# A Nanobody at the Strands and Helix of a DUF503 Protein

An aspartate, flanked in sequence by a phenylalanine and a tyrosine, lies on a strand of the DUF503 domain-containing protein from a Poribacteria bacterium. With neighboring strands and a helix, it forms the site addressed here by a nanobody. None of these binders was made or assayed, and all structures and binding effects are predictions.

Target sequence: MVVGICTLYLVLPSGSSLKEKRQVVNSIRDRIKSRYNVSIAEVDNHNSIRQITIGIACVSNSLGHARKIMSNIIEFVGQNYIYETFDYEVEII

Starting nanobody: QVQLQESGGGLVQPGGSLRLSCAASGSDVNFNQMGWYRQPPGKQREWVATIVDIVGPKYADSVKGRFAISRDNAKNTVYLQMNDLKPEDTAVYYCNAVKNNEQSWGQGTQVTVSS

Residues are numbered sequentially along each chain, without an antibody numbering scheme. The aspartate is the target's D87.

In the starting model, the binder's CDR1 met the strand through N32, hydrogen bonded to D87 and the backbone of Y88, and Q33, bonded to the backbone of F86. In CDR2, I54 and V55 rested against the target's helix, while K58 reached the backbone of G78 and Y81. CDR3 approached the target's T85, D87 and Y9, and the framework residues Y37 and W47 met its E84. Every mutation below was in the binder and was made on the best design so far.

## Round 1: N101L

N101L, in CDR3, left predicted binding essentially unchanged. The asparagine had touched the target's Y9 and bonded to D87 through its own backbone. Leucine kept both interactions and also leaned against D87. A backbone bond can survive a change of side chain, which may explain the tolerance. The starting design was retained.

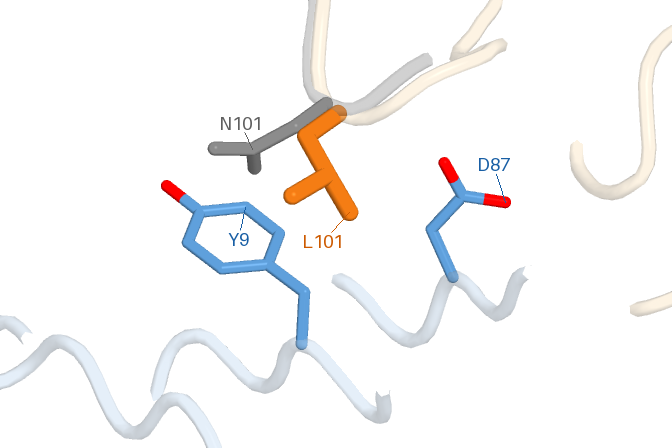
N101L beside the target's Y9 and D87, with the old side chain gray, the new one orange and target residues blue. The close-ups each come from a single predicted structure, whose polar contacts are dashed; the text goes by what most predictions agree on, which may be fewer bonds.

## Round 2: N100R

Predicted binding was stronger with N100R, also in CDR3. Asparagine had offered only a backbone hydrogen bond to the target's D87. Arginine preserved it, lay against Y9 and formed a salt bridge with E89. Its length and positive charge probably suited this pairing of an aromatic ring and an acid. Elsewhere, the backbone of the binder's V55 gained a bond to Q79, while V98 and N101 lost their contacts with D87. R100 was carried forward.

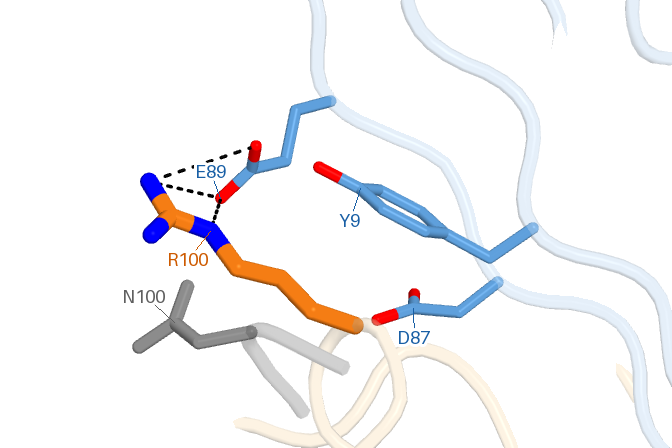
N100R with the target's Y9, D87 and E89.

## Round 3: V55Y

The CDR2 mutation V55Y was computed to be unfavorable. Valine had sat against the target's G78, Q79 and F86, with a backbone bond to Q79. Tyrosine gave these up for I74 and E75, and the pose shifted: neighboring CDR2 residues gained contacts with S71 and Y88, while Q33 left T85 and the framework left E84. The ring was probably too large for the space beside G78. Valine stayed.

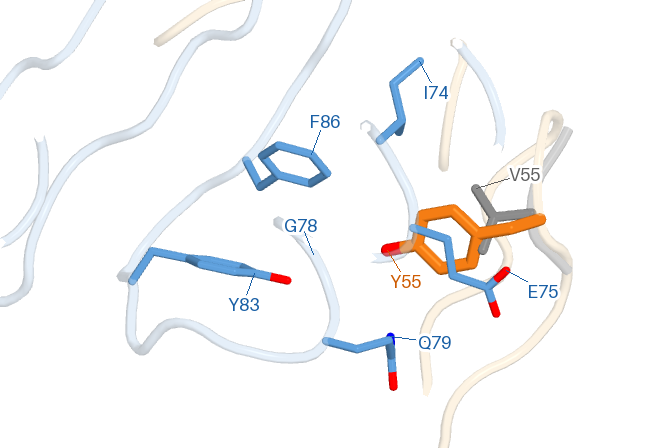
V55Y near the target's I74, E75, G78, Q79 and F86, with the old binder laid onto the new pose.

## Round 4: D53N

D53N, in CDR2, was predicted to be helpful. Aspartate had only grazed the target's Y88, whereas asparagine formed a hydrogen bond to it through its own backbone. The binder's I54 gained contact with S71, V55 gained I74, and K58 bonded to Y83, although Q33 lost T85 and the framework lost E84. Removing a negative charge near an acidic strand may have let the loop settle closer. The variant became the best design so far.

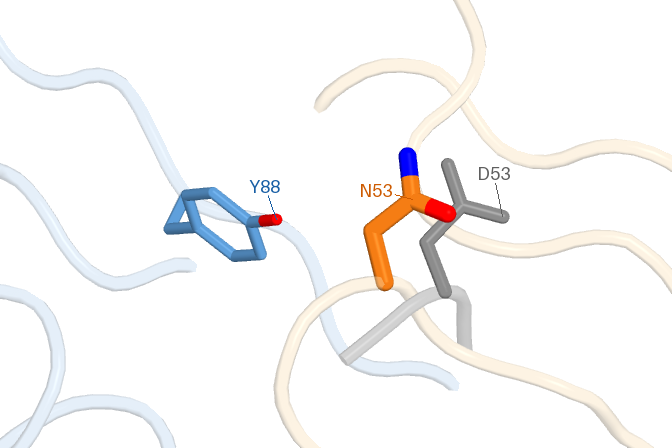
D53N next to the target's Y88.

## Round 5: I54L

I54L was predicted to be harmless. In CDR2, isoleucine had bridged the target's helix, at S71, I74 and E75, and its strand, at Y88. Leucine kept all of these except E75. An aliphatic side chain of the same size apparently filled the space about equally well, and I54 remained.

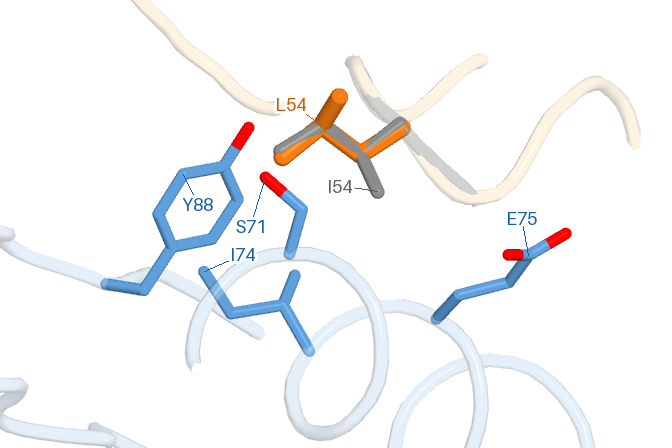
I54L among the target's S71, I74, E75 and Y88.

## Round 6: Q33L

With Q33L in CDR1, predicted binding was about the same. Glutamine's hydrogen bond to the backbone of the target's F86 gave way to nonpolar contact with T85 and F86, and the binder's V55 lost touch with F86. The new packing may have offset those losses. The mutation was not adopted.

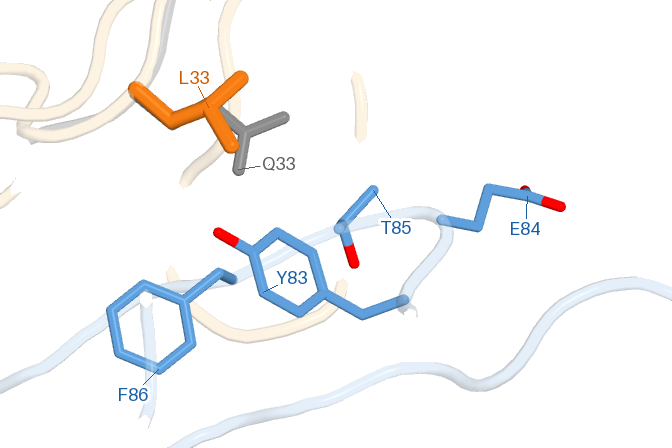
Q33L alongside the target's T85 and F86.

## Round 7: N101K

N101K was expected to give a much weaker binder. By this stage, the CDR3 asparagine lay against the target's V11 and Q51. Lysine kept Q51 and left V11, reaching Y9 and hydrogen bonding to N45. A charge may have been poorly accommodated on this partly nonpolar patch, but the contacts alone do not explain so large a drop. The lysine was discarded.

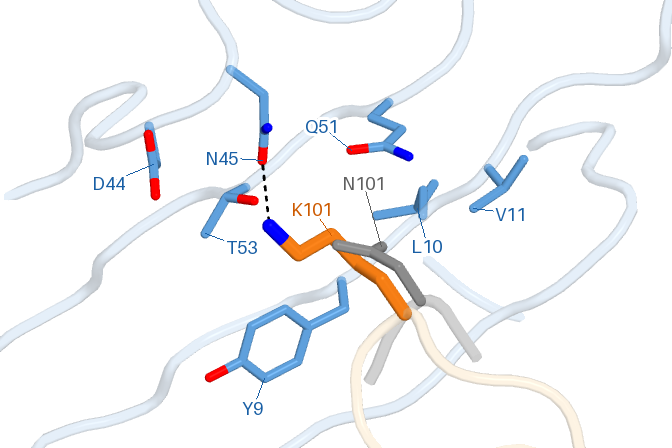
N101K with the target's Y9, V11, N45 and Q51.

## Round 8: R100Y

Predicted binding was reduced by R100Y. Tyrosine still touched the target's Y9 and E89 and kept the backbone bond to D87. It lacked arginine's salt bridge with E89 and the hydrogen bond that arginine now made to Y9, and the binder's N53 lost its bond to Y88. Bulk was apparently no substitute for charge, so R100 stayed.

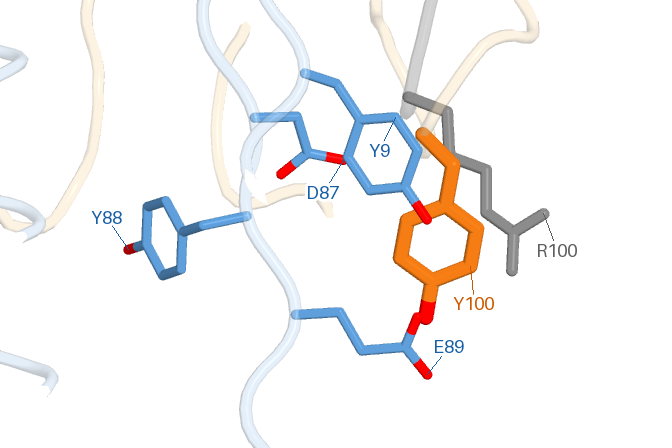
R100Y facing the target's Y9, D87 and E89.

## Round 9: N32Y

N32Y, in CDR1, was computed to be strongly unfavorable. Asparagine had nestled against the target's Y88, hydrogen bonding to D87 and to both the side chain and backbone of Y88. With tyrosine, the complex could not be modelled reliably. A small amide can donate and accept hydrogen bonds at close range, an arrangement that a large ring probably could not reproduce. N32 was kept.

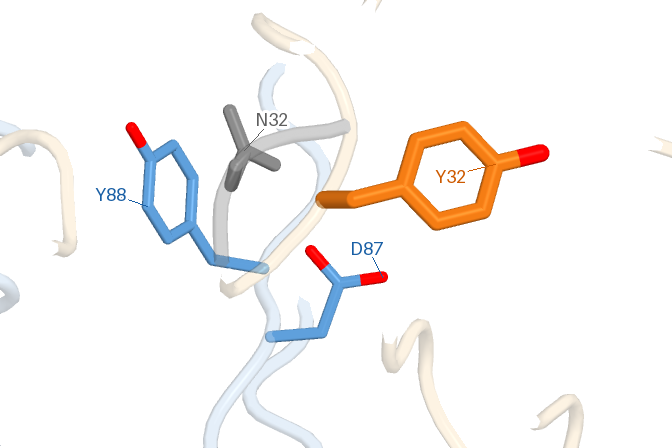
N32Y near the target's D87 and Y88, with the variant laid onto the earlier design's pose.

## Round 10: I54L and N101P

Together, I54L and N101P made predicted binding much weaker. L54 touched the target's I74 and Y88 but lost S71 and E75, and P101 left V11 and Q51 without finding a stable partner. The binder's Q103 lost its hydrogen bond to E84 and its contact with T85. Q33 regained T85, and K58 touched Y83 without bonding to it.

Since I54L alone had been harmless in the same design, proline was the likelier cause, perhaps because its ring constrained the CDR3 backbone. Neither mutation was kept.

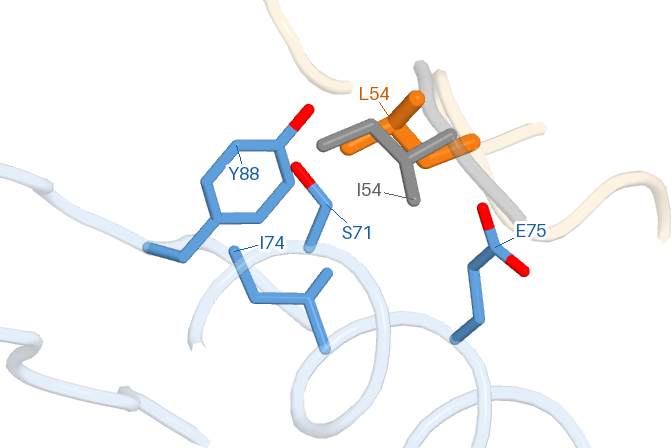
I54L with the target's S71, I74, E75 and Y88.

## Round 11: I54F

I54F was predicted to be harmful. Phenylalanine contacted the target's S71, I74 and Y88 and lost E75, just as leucine alone had done without penalty. The contacts therefore do not explain the difference, though a rigid ring may have fitted less well between helix and strand. Isoleucine remained.

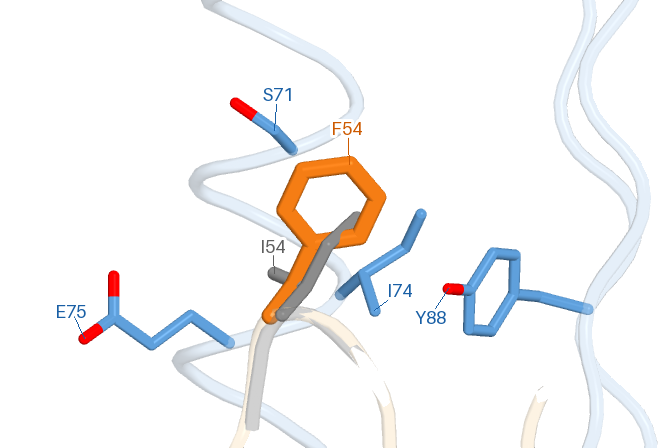
I54F amid the target's S71, I74, E75 and Y88.

## Round 12: R100T and N101S

The CDR3 pair R100T and N101S reduced predicted binding. Threonine preserved contact with the target's Y9 and the backbone bond to D87, but lost the hydrogen bond to Y9 and the salt bridge with E89. Serine only skimmed Y9, V11 and Q51. Both side chains may have been too short, although their effects could not be separated. The pair was dropped.

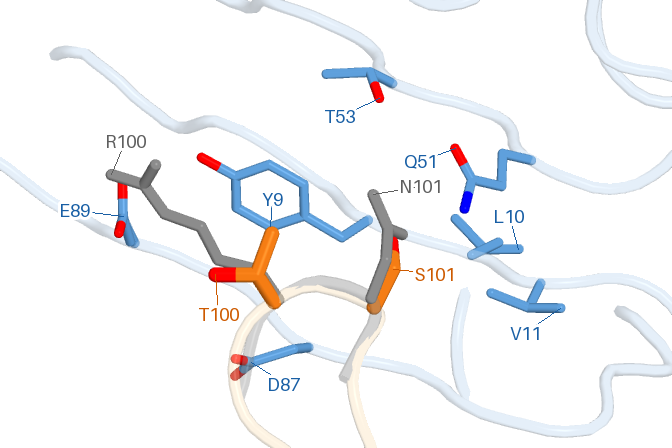
R100T and N101S opposite the target's Y9, V11, Q51, D87 and E89.

## Round 13: V55I

V55I was expected to yield a weaker binder. Isoleucine still met the target's G78, Q79 and F86, but contact with I74 and the backbone bond to Q79 disappeared. Taken with the tyrosine result, this suggested a snug space where even one extra carbon could disturb the loop. V55 was retained.

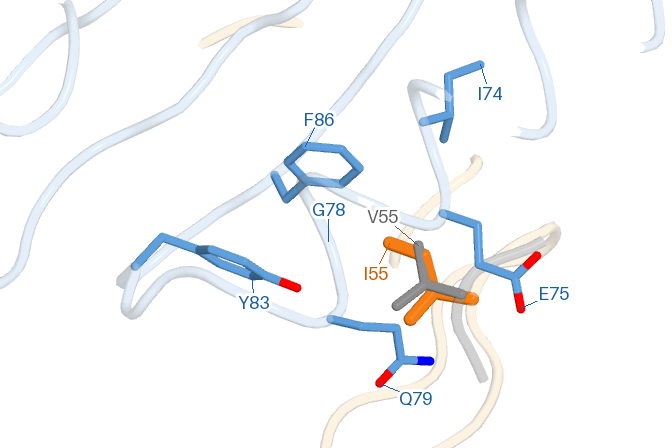
V55I against the target's I74, G78, Q79 and F86.

## Round 14: I54T

Predicted binding was weaker with I54T. Threonine stayed against the target's S71 and I74, lost E75, and exchanged packing against Y88 for a hydrogen bond to it. That bond probably did not repay the loss of nonpolar surface, and the best design so far kept I54.

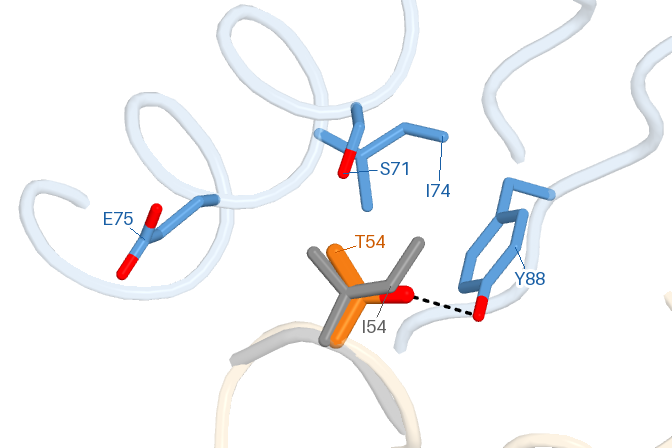
I54T beside the target's S71, I74, E75 and Y88.

## Round 15: N32L and K99Y

Combining N32L in CDR1 with K99Y in CDR3 was predicted to be very harmful. No dependable pose emerged, so new contacts could not be assigned. K99 had only brushed the target's D87, whereas N32 had bonded to D87 and Y88 in ways that leucine's side chain cannot. This made position 32 the likelier cause, without proving it. Both mutations were rejected.

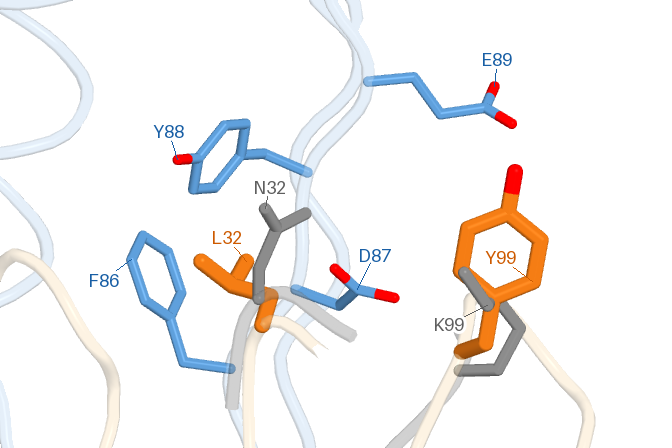
N32L and K99Y near the target's D87 and Y88.

## Round 16: N32S and K58R

N32S with K58R was computed to be highly unfavorable. Serine kept a hydrogen bond to the target's D87 and still touched Y88, but no longer bonded to it. In CDR2, arginine traded lysine's bonds to Y83 and the G78 backbone for a bond to the Y81 backbone and packing against Y83. The binder's I54 also lost S71. Either mutation, or both, could have been responsible, and neither was carried forward.

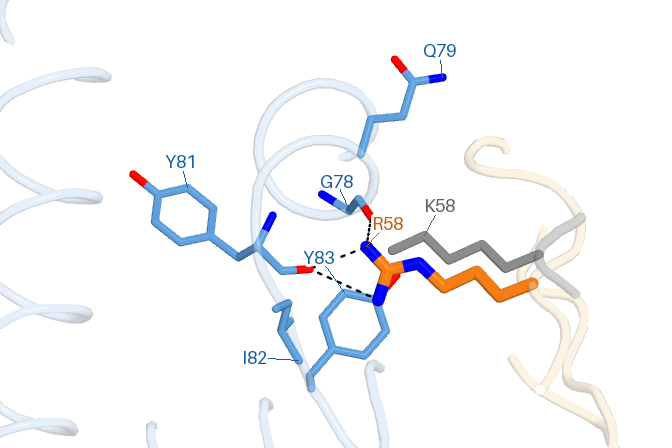
K58R with the target's G78, Y81 and Y83.

## Round 17: Q33N and N101L

Predicted binding was improved by Q33N together with N101L. In CDR1, the shorter amide preserved the hydrogen bond to the backbone of the target's F86. In CDR3, leucine kept V11 and Q51 and added Y9, plausibly a good match for the nonpolar parts of that patch. However, N101L had been neutral in the starting design and Q33N was never tried alone, so the gain could be credited only to the pair. Both entered the best design so far.

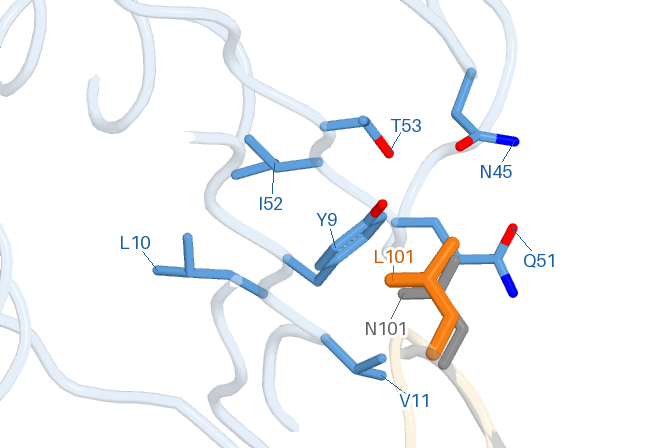
N101L against the target's Y9, V11 and Q51.

## Round 18: R100I

R100I was computed to be unfavorable. Isoleucine maintained contact with the target's Y9 and the backbone bond to D87, but lost E89 altogether, along with the hydrogen bond to Y9. As with tyrosine, the result suggested that packing could not replace arginine's polar interactions. R100 remained.

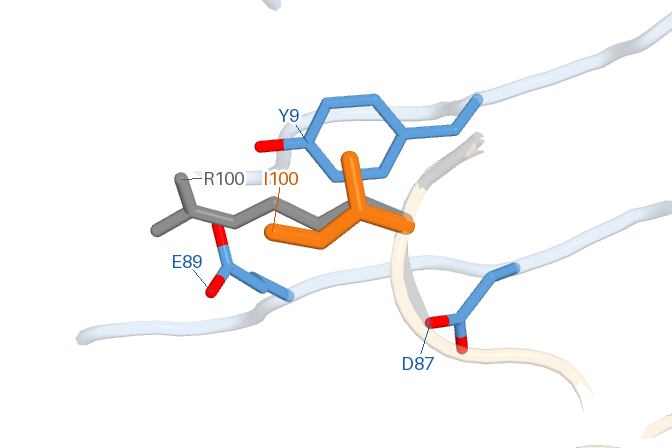
R100I with the target's Y9, D87 and E89.

## Round 19: N32L and Q103K

Predicted binding was far weaker with N32L and Q103K, and the binder could not be placed with confidence. N32 had bonded to the target's D87 and Y88, while Q103, in CDR3, had bonded to E84 and rested against T85. The loss of N32 was again a plausible cause, but a contribution from lysine could not be excluded. The pair was set aside.

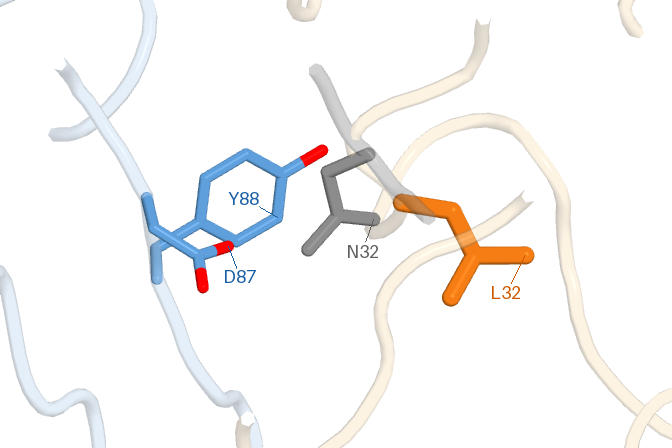
N32L next to the target's D87 and Y88.

## The resulting design

The best design overall came from round 17 and carried Q33N, D53N, N100R and N101L. Its interface was modelled with confidence, and it was expected to be a much stronger binder than the starting nanobody.

Final nanobody: QVQLQESGGGLVQPGGSLRLSCAASGSDVNFNNMGWYRQPPGKQREWVATIVNIVGPKYADSVKGRFAISRDNAKNTVYLQMNDLKPEDTAVYYCNAVKRLEQSWGQGTQVTVSS

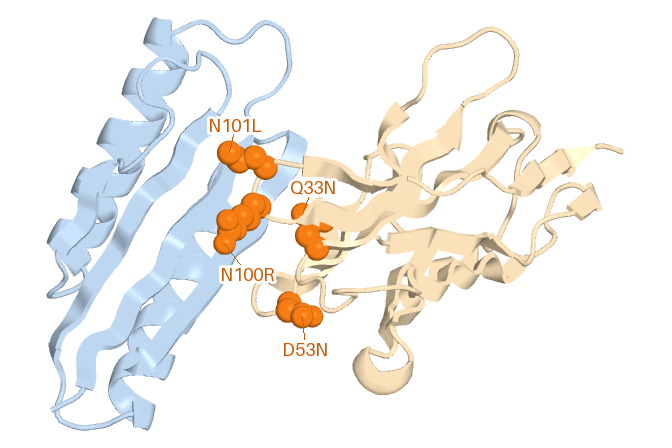
The whole final complex, with the target pale blue, the binder pale orange and side chains that differ from the start as orange spheres.

## What the predictions favor

Along the target's strand from E84 to E89, the predictions favor well-placed polar groups. The binder's N32 bonded to D87 and Y88, and every variant that replaced it fared far worse, although only tyrosine was tried alone. Position 100 favors arginine, which reaches both Y9 and E89. At 53, neutral asparagine is preferred to aspartate. N33 bonds to the F86 backbone, though leucine was tolerated in place of the original glutamine. V52, V98 and Q103 complete the contacts with this strand.

Against the target's helix, the predictions favor closely sized aliphatic side chains: isoleucine or leucine at binder position 54, and valine at 55. K58 links the end of that helix to Y83, but was never varied alone. Over the target's Y9, V11 and Q51, leucine at 101 is favored in combination with N33.

The changes to avoid are aromatic rings at binder positions 32, 54 and 55, threonine at 54, even modest enlargement at 55, loss of the arginine at 100, and lysine or probably proline at 101.